A minibinder for a SET domain-containing protein

A tryptophan sits on a strand of our target, with a pair of glutamates just after it. The target is a SET domain-containing protein from Verrucomicrobiae, and our binder has 65 residues. Every structure, and every gain, loss or tie, is a computational estimate rather than a measurement.

The target: MSASRAKEEPLYLVRNSPIHGRGLYARKFIEKDTWIVQYVGEKVDKDESDRRANALLESSKDTGGAKVYMFILNDEWDIDGDVDWNDARLANHSCDPNVEAQTWEEKEIWFVALRDIQPGEELTFNYGFDLEHWEEHPCQCGTKRCIGYIAAEEYWPTLKRKIAGKKAAKTRKRKMASSATALAQAGE

The starting binder: MSFEEVFRVIREKLSDDDEIEDIEEVDPNYYVIRYRDRRGRFRTLIIIEDEDGKIHVVRLPQMRR

Computed backbone of the complex, before any changes:
């Protein structure tokens, strides 16, 4: 452990976020490709990760929100970032992020600036979800690019089709209900 | 960084079930490999050679949903 590291101020601040809960914000100008903060925590195998994720999901049903603190590190391990010394856990998802999570050497996860970031900008990244449970993960990042749900950009063409299909099904149900009501009233 | 070294890293880090969709040379020392794993999930492997000639492996991880 280096004494110089203990004296350095972080490139971010923790504040309340209009996206969700708390968030990370740039304390000063951050140049593209800067390594901002490490995502740290307990390394757990997949079975333990499943047990913790299921327990967390079950407990969050009463509070109305899913917490997302696990990172997939590789095929054998996840990182459980639900620890007080992991400020990176507070970073919110965005459909138009300024930060990218990168796993280096299959060992360390760092948030790295995708572009120059001005003081006061919220630091956000794309959480990278697939579409298995996409409806459970709405997105309120507020950006113009927001697709409405948390998903890696590679999935967006497929996700747009799923969203359109959901809207079409809802419209058919309303039209059928209106027709049934009109028929019942006319038959009176 | 030689193509032989890039393909050596690919052979080490990807399994036979992984399906490579794209290999992009961003510059001679920076390669982005986009692939699908056996579950069909999009994955990205990045191979970087630094100024000292050391090869780094970088992945874009996803959070657990």
């Amino acid at each position: 452990m280096s004494a110089s590291r203990a004296k350095e101020e972080p490139l971010y601040l923790v504040r309340n976020s209009p996206i969700h809960g708390r968030g990370l914000y740039a304390r000063k100008f951050i140049e593209k490709d800067t390594w901002i903060v490490q995502y740290v925590g307990e390394k757990v195998d997949k079975d333990e990760s499943d047990r913790r994720a299921n327990a967390l999901l079950e407990s969050s049903k009463d509070t109305g929100g899913a917490k997302v603190y696990m990172f997939i590190l590789n095929d054998e391990w996840d990182i459980d970032g639900d620890v007080d010394w992991n400020d990176a856990r507070l970073a919110n998802h965005s459909c138009d992020p300024n930060v990218e999570a990168q796993t280096w050497e299959e060992k360390e996860i760092w948030f790295v600036a995708l572009r120059d970031i001005q003081p006061g900008e919220e630091l956000t990244f794309n959480y990278g979800f697939d579409l298995e449970h996409w409806e459970e993960h709405p997105c309120q990042c507020g950006t113009k690019r927001c697709i409405g749900y948390i998903a890696a950009e590679e999935y967006w063409p497929t996700l747009k089709r799923k969203i359109a299909g959901k809207k079409a099904a809802k419209t058919r149900k309303r039209k059928m209900a209106s027709s049934a009501t009109a028929l019942a009233q006319a038959g009176e | 960084m030689s193509f032989e070294e890039v393909f050596r890293v690919i052979r080490e880090k990807l399994s036979d079930d992984d399906e490579i969709e794209d290999i992009e040379e961003v510059d001679p020392n920076y390669y982005v490999i986009r692939y699908r794993d056996r579950r069909g999930r999009f994955r990205t492997l990045i191979i970087i050679e630094d100024e000292d000639g050391k090869i780094h492996v970088v992945r874009l991880p996803q959070m657990r949903r």

That tryptophan is W104. The binder's fourth strand runs alongside it, and its tail, residues 60 to 65, continues across the target. Each variant is compared with the best design so far, the baseline.

We begin with V to L at position 58, where the binder's valine rests against target Q102 and W104. The predicted effect on binding is strongly detrimental. No reliable bound arrangement emerges; perhaps the longer leucine fits poorly between the paired strands' side chains.

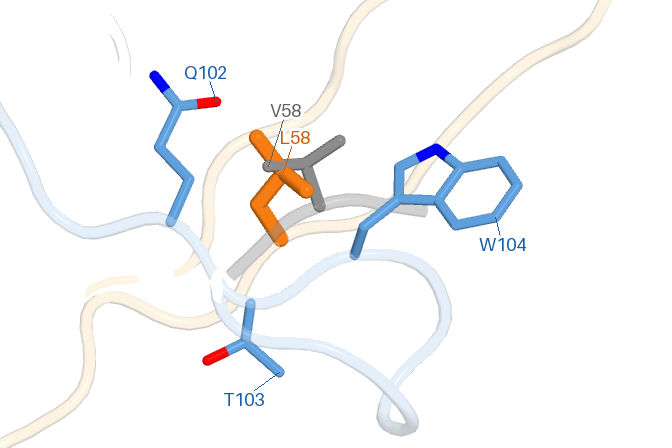
V to L at position 58 near target Q102 and W104, with the old side chain gray, the new one orange and the target blue. Only one of the repeated predictions is pictured each time, with dashes for its possible hydrogen bonds; the text follows the consensus of the predictions, so the two can differ.

Next door is R to H at position 59. The arginine makes a backbone hydrogen bond with target T103 and a salt bridge with E106. Judged against the baseline, this confers essentially no change in predicted binding. Histidine keeps the backbone bond and leans on E106, while binder P61 loses target I109. The salt bridge seems dispensable.

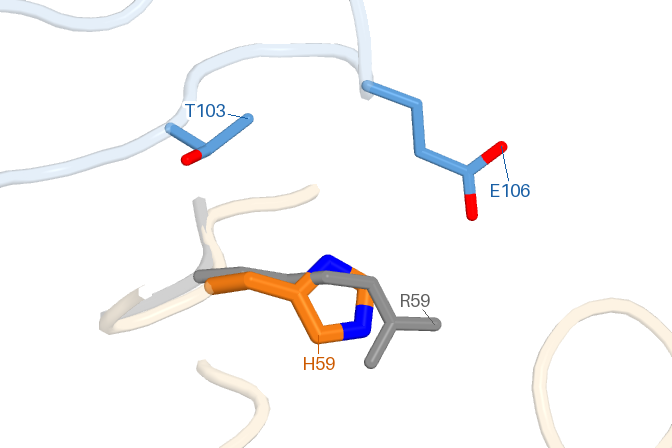
R to H at position 59, with target T103 and E106.

Now L to A at position 60, where the tail begins and leucine lies against target E100. Here's my read: probably a large loss in predicted affinity. The binder has no dependable placement, suggesting that leucine's bulk helps seat the tail.

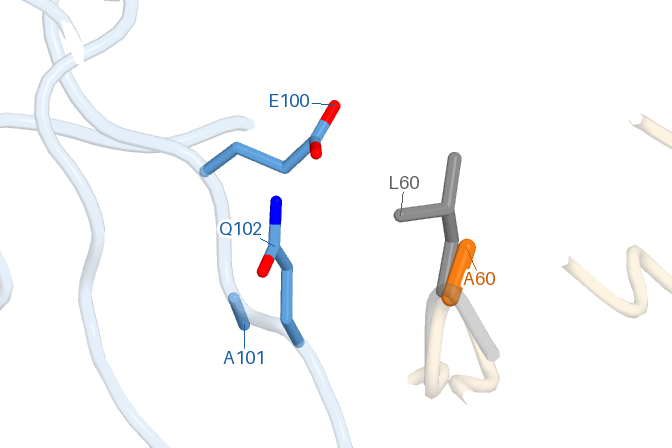
L to A at position 60, with target E100, A101 and Q102.

Further along comes R to E at position 64. The arginine forms salt bridges with target D50 and D78, hydrogen-bonds to S49, and pairs backbones with M70. The modelled effect is severely detrimental. No trustworthy complex results, plausibly because the aspartates repel glutamate.

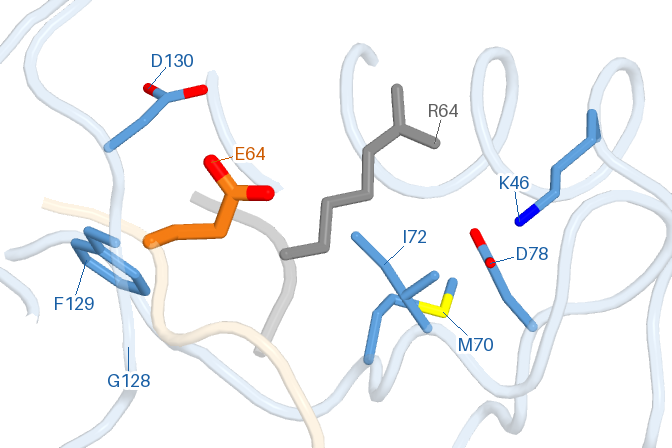
R to E at position 64, overlaid on the baseline's pose, with target M70 and D78.

Take the same arginine, with the same partners, and try R to K at position 64. Against the baseline, this confers improved predicted binding, and we carry it forward. Lysine keeps the salt bridges and hydrogen bonds and touches target A53. Its compact charged tip may fit better between the aspartates.

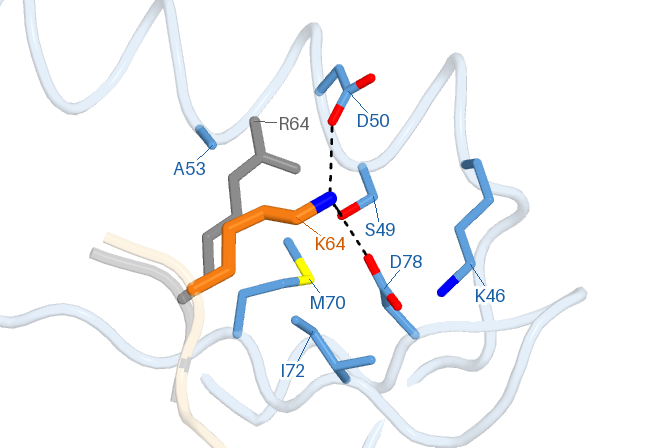
R to K at position 64, with target S49, D50, A53 and D78.

Back on the strand, consider V to H at position 57, whose backbone pairs with target E105. My read is a large drop in expected affinity. Histidine keeps that pairing and adds contacts with E105 and E106, but binder K13, on the first helix, loses its salt bridge to E106. The ring may crowd this corner.

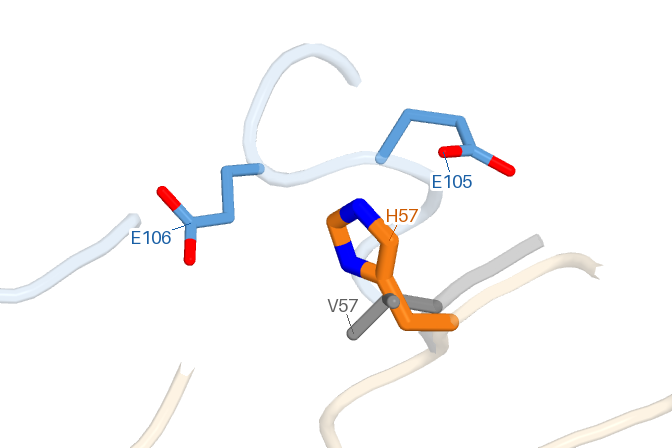
V to H at position 57, with target E105 and E106.

Then comes Q to M at position 62, in the tail. Glutamine pairs backbones with target I72 and nestles against I72 and G128. The predicted effect is detrimental. Methionine keeps only the backbone bond, so the lost packing is the likely cost.

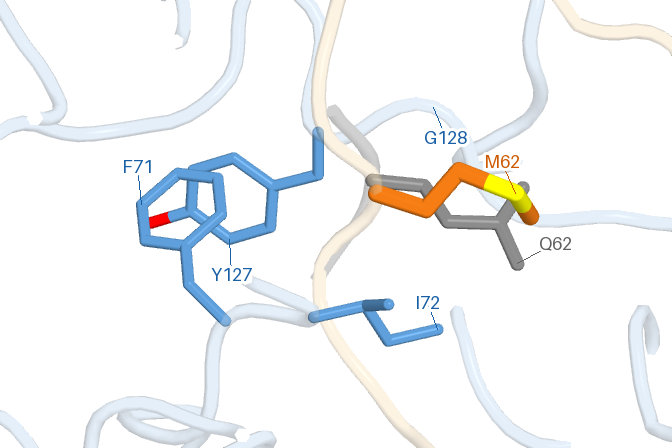
Q to M at position 62, with target I72 and G128.

Next is M to K at position 63. Methionine sits among target V68, Y69, F71, F125 and Y127, with a backbone bond to Y127. Relative to the baseline, computed binding is diminished. Lysine retains those contacts, reaches F129 and hydrogen-bonds to the V68 backbone, and small gains appear elsewhere. Burying a charge among aromatic rings probably costs more than these repay.

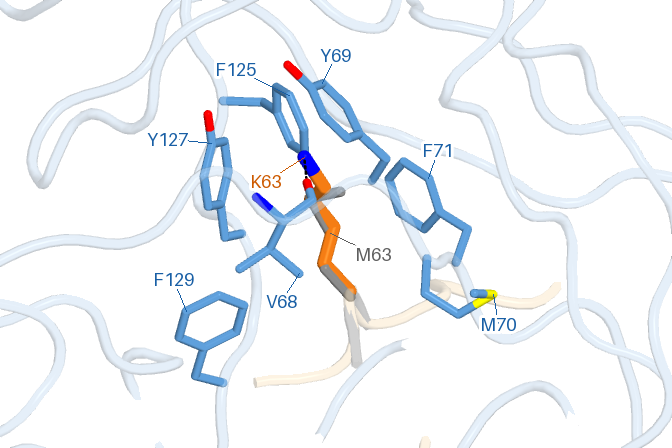
M to K at position 63, with target V68, F71, Y127 and F129.

What about M to G at position 63, in that same aromatic pocket? Probably a loss in predicted affinity. Glycine leaves the pocket empty and bonds to the target I72 backbone instead. The binder shifts, picking up some contacts while its K13, F42 and I48 lose target E106, Y155 and W104, respectively. Methionine appears to anchor the pose.

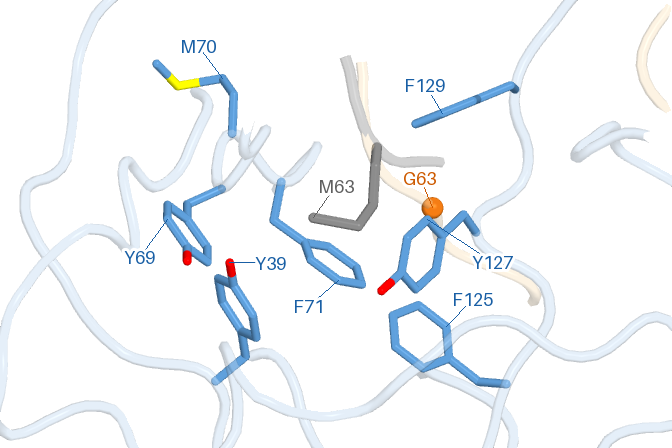
M to G at position 63, with target Y69, F71, F125 and Y127.

On the fourth strand we try H to E at position 56. Histidine lies against target W104 and hydrogen-bonds to E105. The computed effect is strongly detrimental. No convincing bound structure appears, perhaps because we trade a ring beside tryptophan for a negative charge beside glutamate.

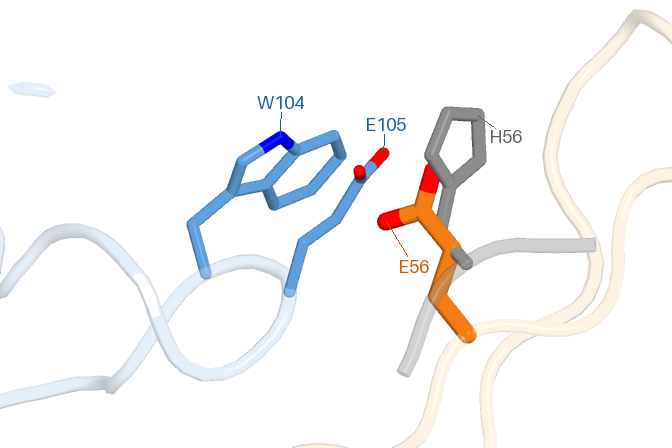
H to E at position 56, with target W104 and E105.

We return to the glutamine touching target I72 and G128, with Q to Y at position 62. Compared with the baseline, this confers improved modelled binding, and tyrosine stays. It preserves glutamine's contacts, while binder R41 gains a hydrogen bond to the G128 backbone and a salt bridge with target D130. The rigid ring may help organize this region.

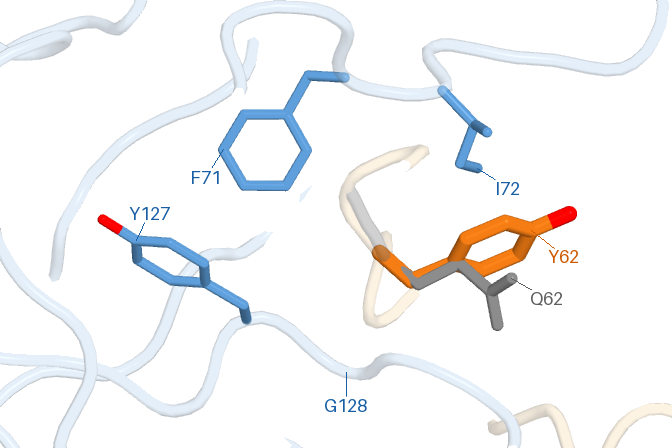
Q to Y at position 62, with target I72 and G128.

Now K to Y at position 64, where lysine bridges target D50 and D78, bonds to S49 and touches M70 and I72. I read this as a probable loss in predicted affinity. Tyrosine hydrogen-bonds to D50 and still meets M70, but the salt bridges and S49 bond disappear. This acidic spot seems to want a positive charge.

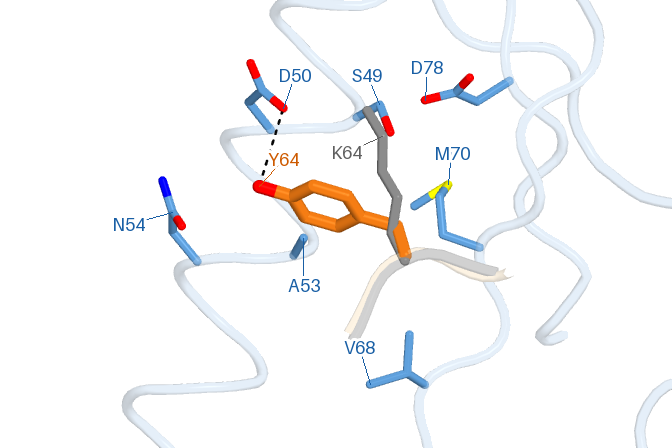
K to Y at position 64, with target S49, D50, M70 and D78.

Next, R to F at position 59, replacing the arginine that pairs with target T103 and bridges to E106. The predicted effect is favorable, and phenylalanine joins the baseline. It keeps the backbone bond and lies against E106. Histidine did likewise without a gain, so contacts alone don't explain this; a larger, less polar ring may cover the surface better.

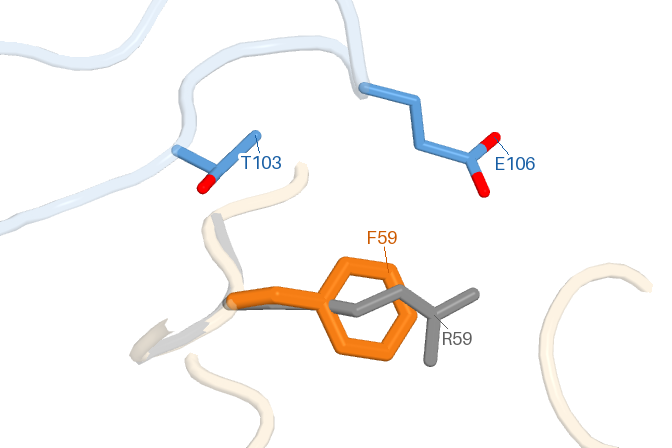
R to F at position 59, with target T103 and E106.

On the third strand we have F to T at position 42. Phenylalanine touches target E154 and Y155, with a backbone hydrogen bond to Y155. Set against the baseline, predicted binding is about unchanged, so phenylalanine remains. Threonine touches and bonds to E154 alone, and binder R41 loses D130. Neither the ring nor that salt bridge seems essential.

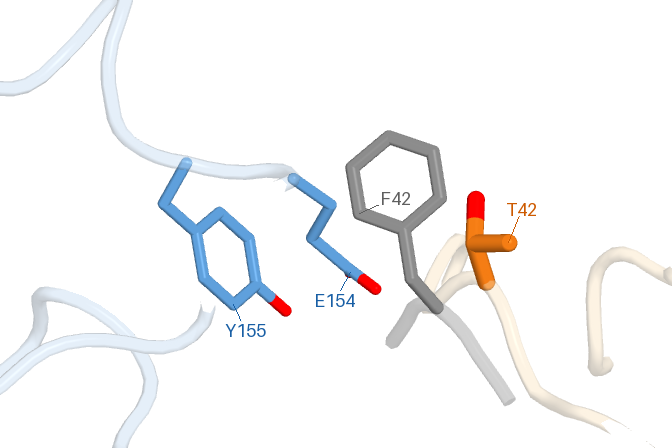
F to T at position 42, with target E154 and Y155.

On the first helix comes K to R at position 13, where lysine forms a salt bridge with target E106. My read: probably no real difference in expected affinity, and we keep lysine. Arginine makes the same bridge, so either positive side chain seems to serve.

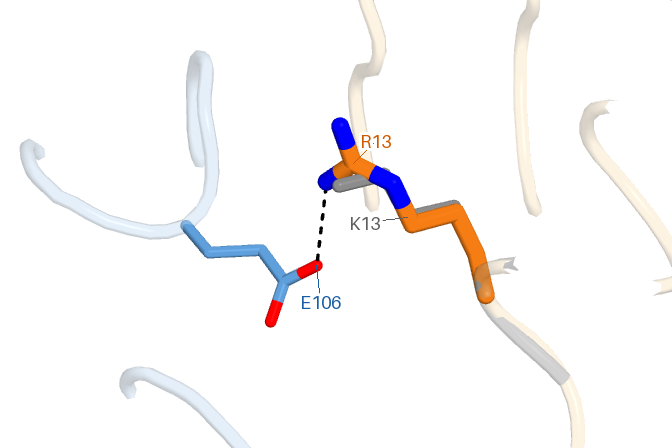
K to R at position 13, with target E106.

Consider M to V at position 63, where methionine now touches target Y69, F71, F125 and Y127. The modelled effect is detrimental. Valine meets V68, F71 and Y127 but loses Y69, F125 and the backbone bond, and binder R41 loses contacts with G128 and D130. Valine is probably too short to fill the pocket.

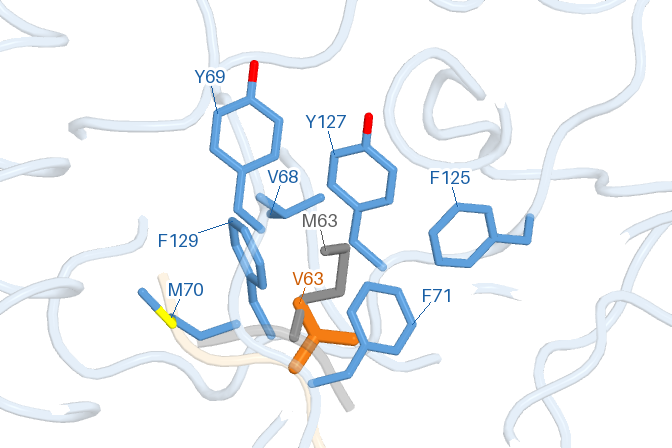
M to V at position 63, with target Y69, F71, F125 and Y127.

The best design overall carries three replacements: R to K at position 64, Q to Y at position 62 and R to F at position 59. It is predicted to bind far better than the start, with a confidently modelled interface.

Its sequence: MSFEEVFRVIREKLSDDDEIEDIEEVDPNYYVIRYRDRRGRFRTLIIIEDEDGKIHVVFLPYMKR

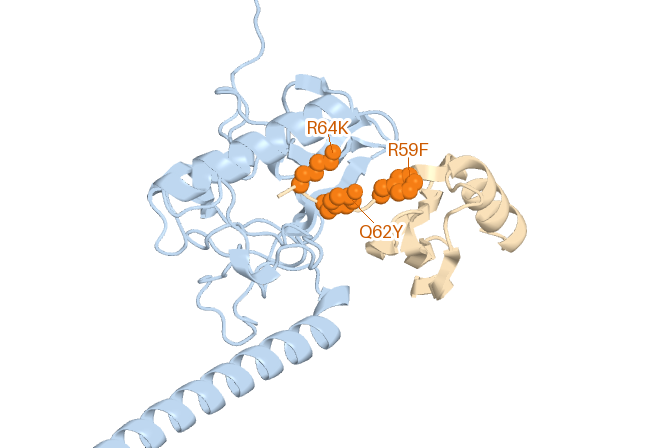
The whole final complex, with the target pale blue, the binder pale orange and the changed side chains as orange spheres.

So what does this target want? The predictions favor a strand paired with target T103 and E105, carrying histidine at 56 and valine at 58 against W104, valine at 57 and phenylalanine at 59. In the tail, they favor leucine's bulk at 60, tyrosine at 62, a long, uncharged methionine at 63 for the aromatic pocket, and lysine at 64 for target D50 and D78. Binder positions 13 and 42 look more forgiving.

They argue against enlarging 57 or 58, shrinking 60 or 63, methionine at 62, a positive charge in the aromatic pocket, glutamate at 56, and giving up the positive charge at 64.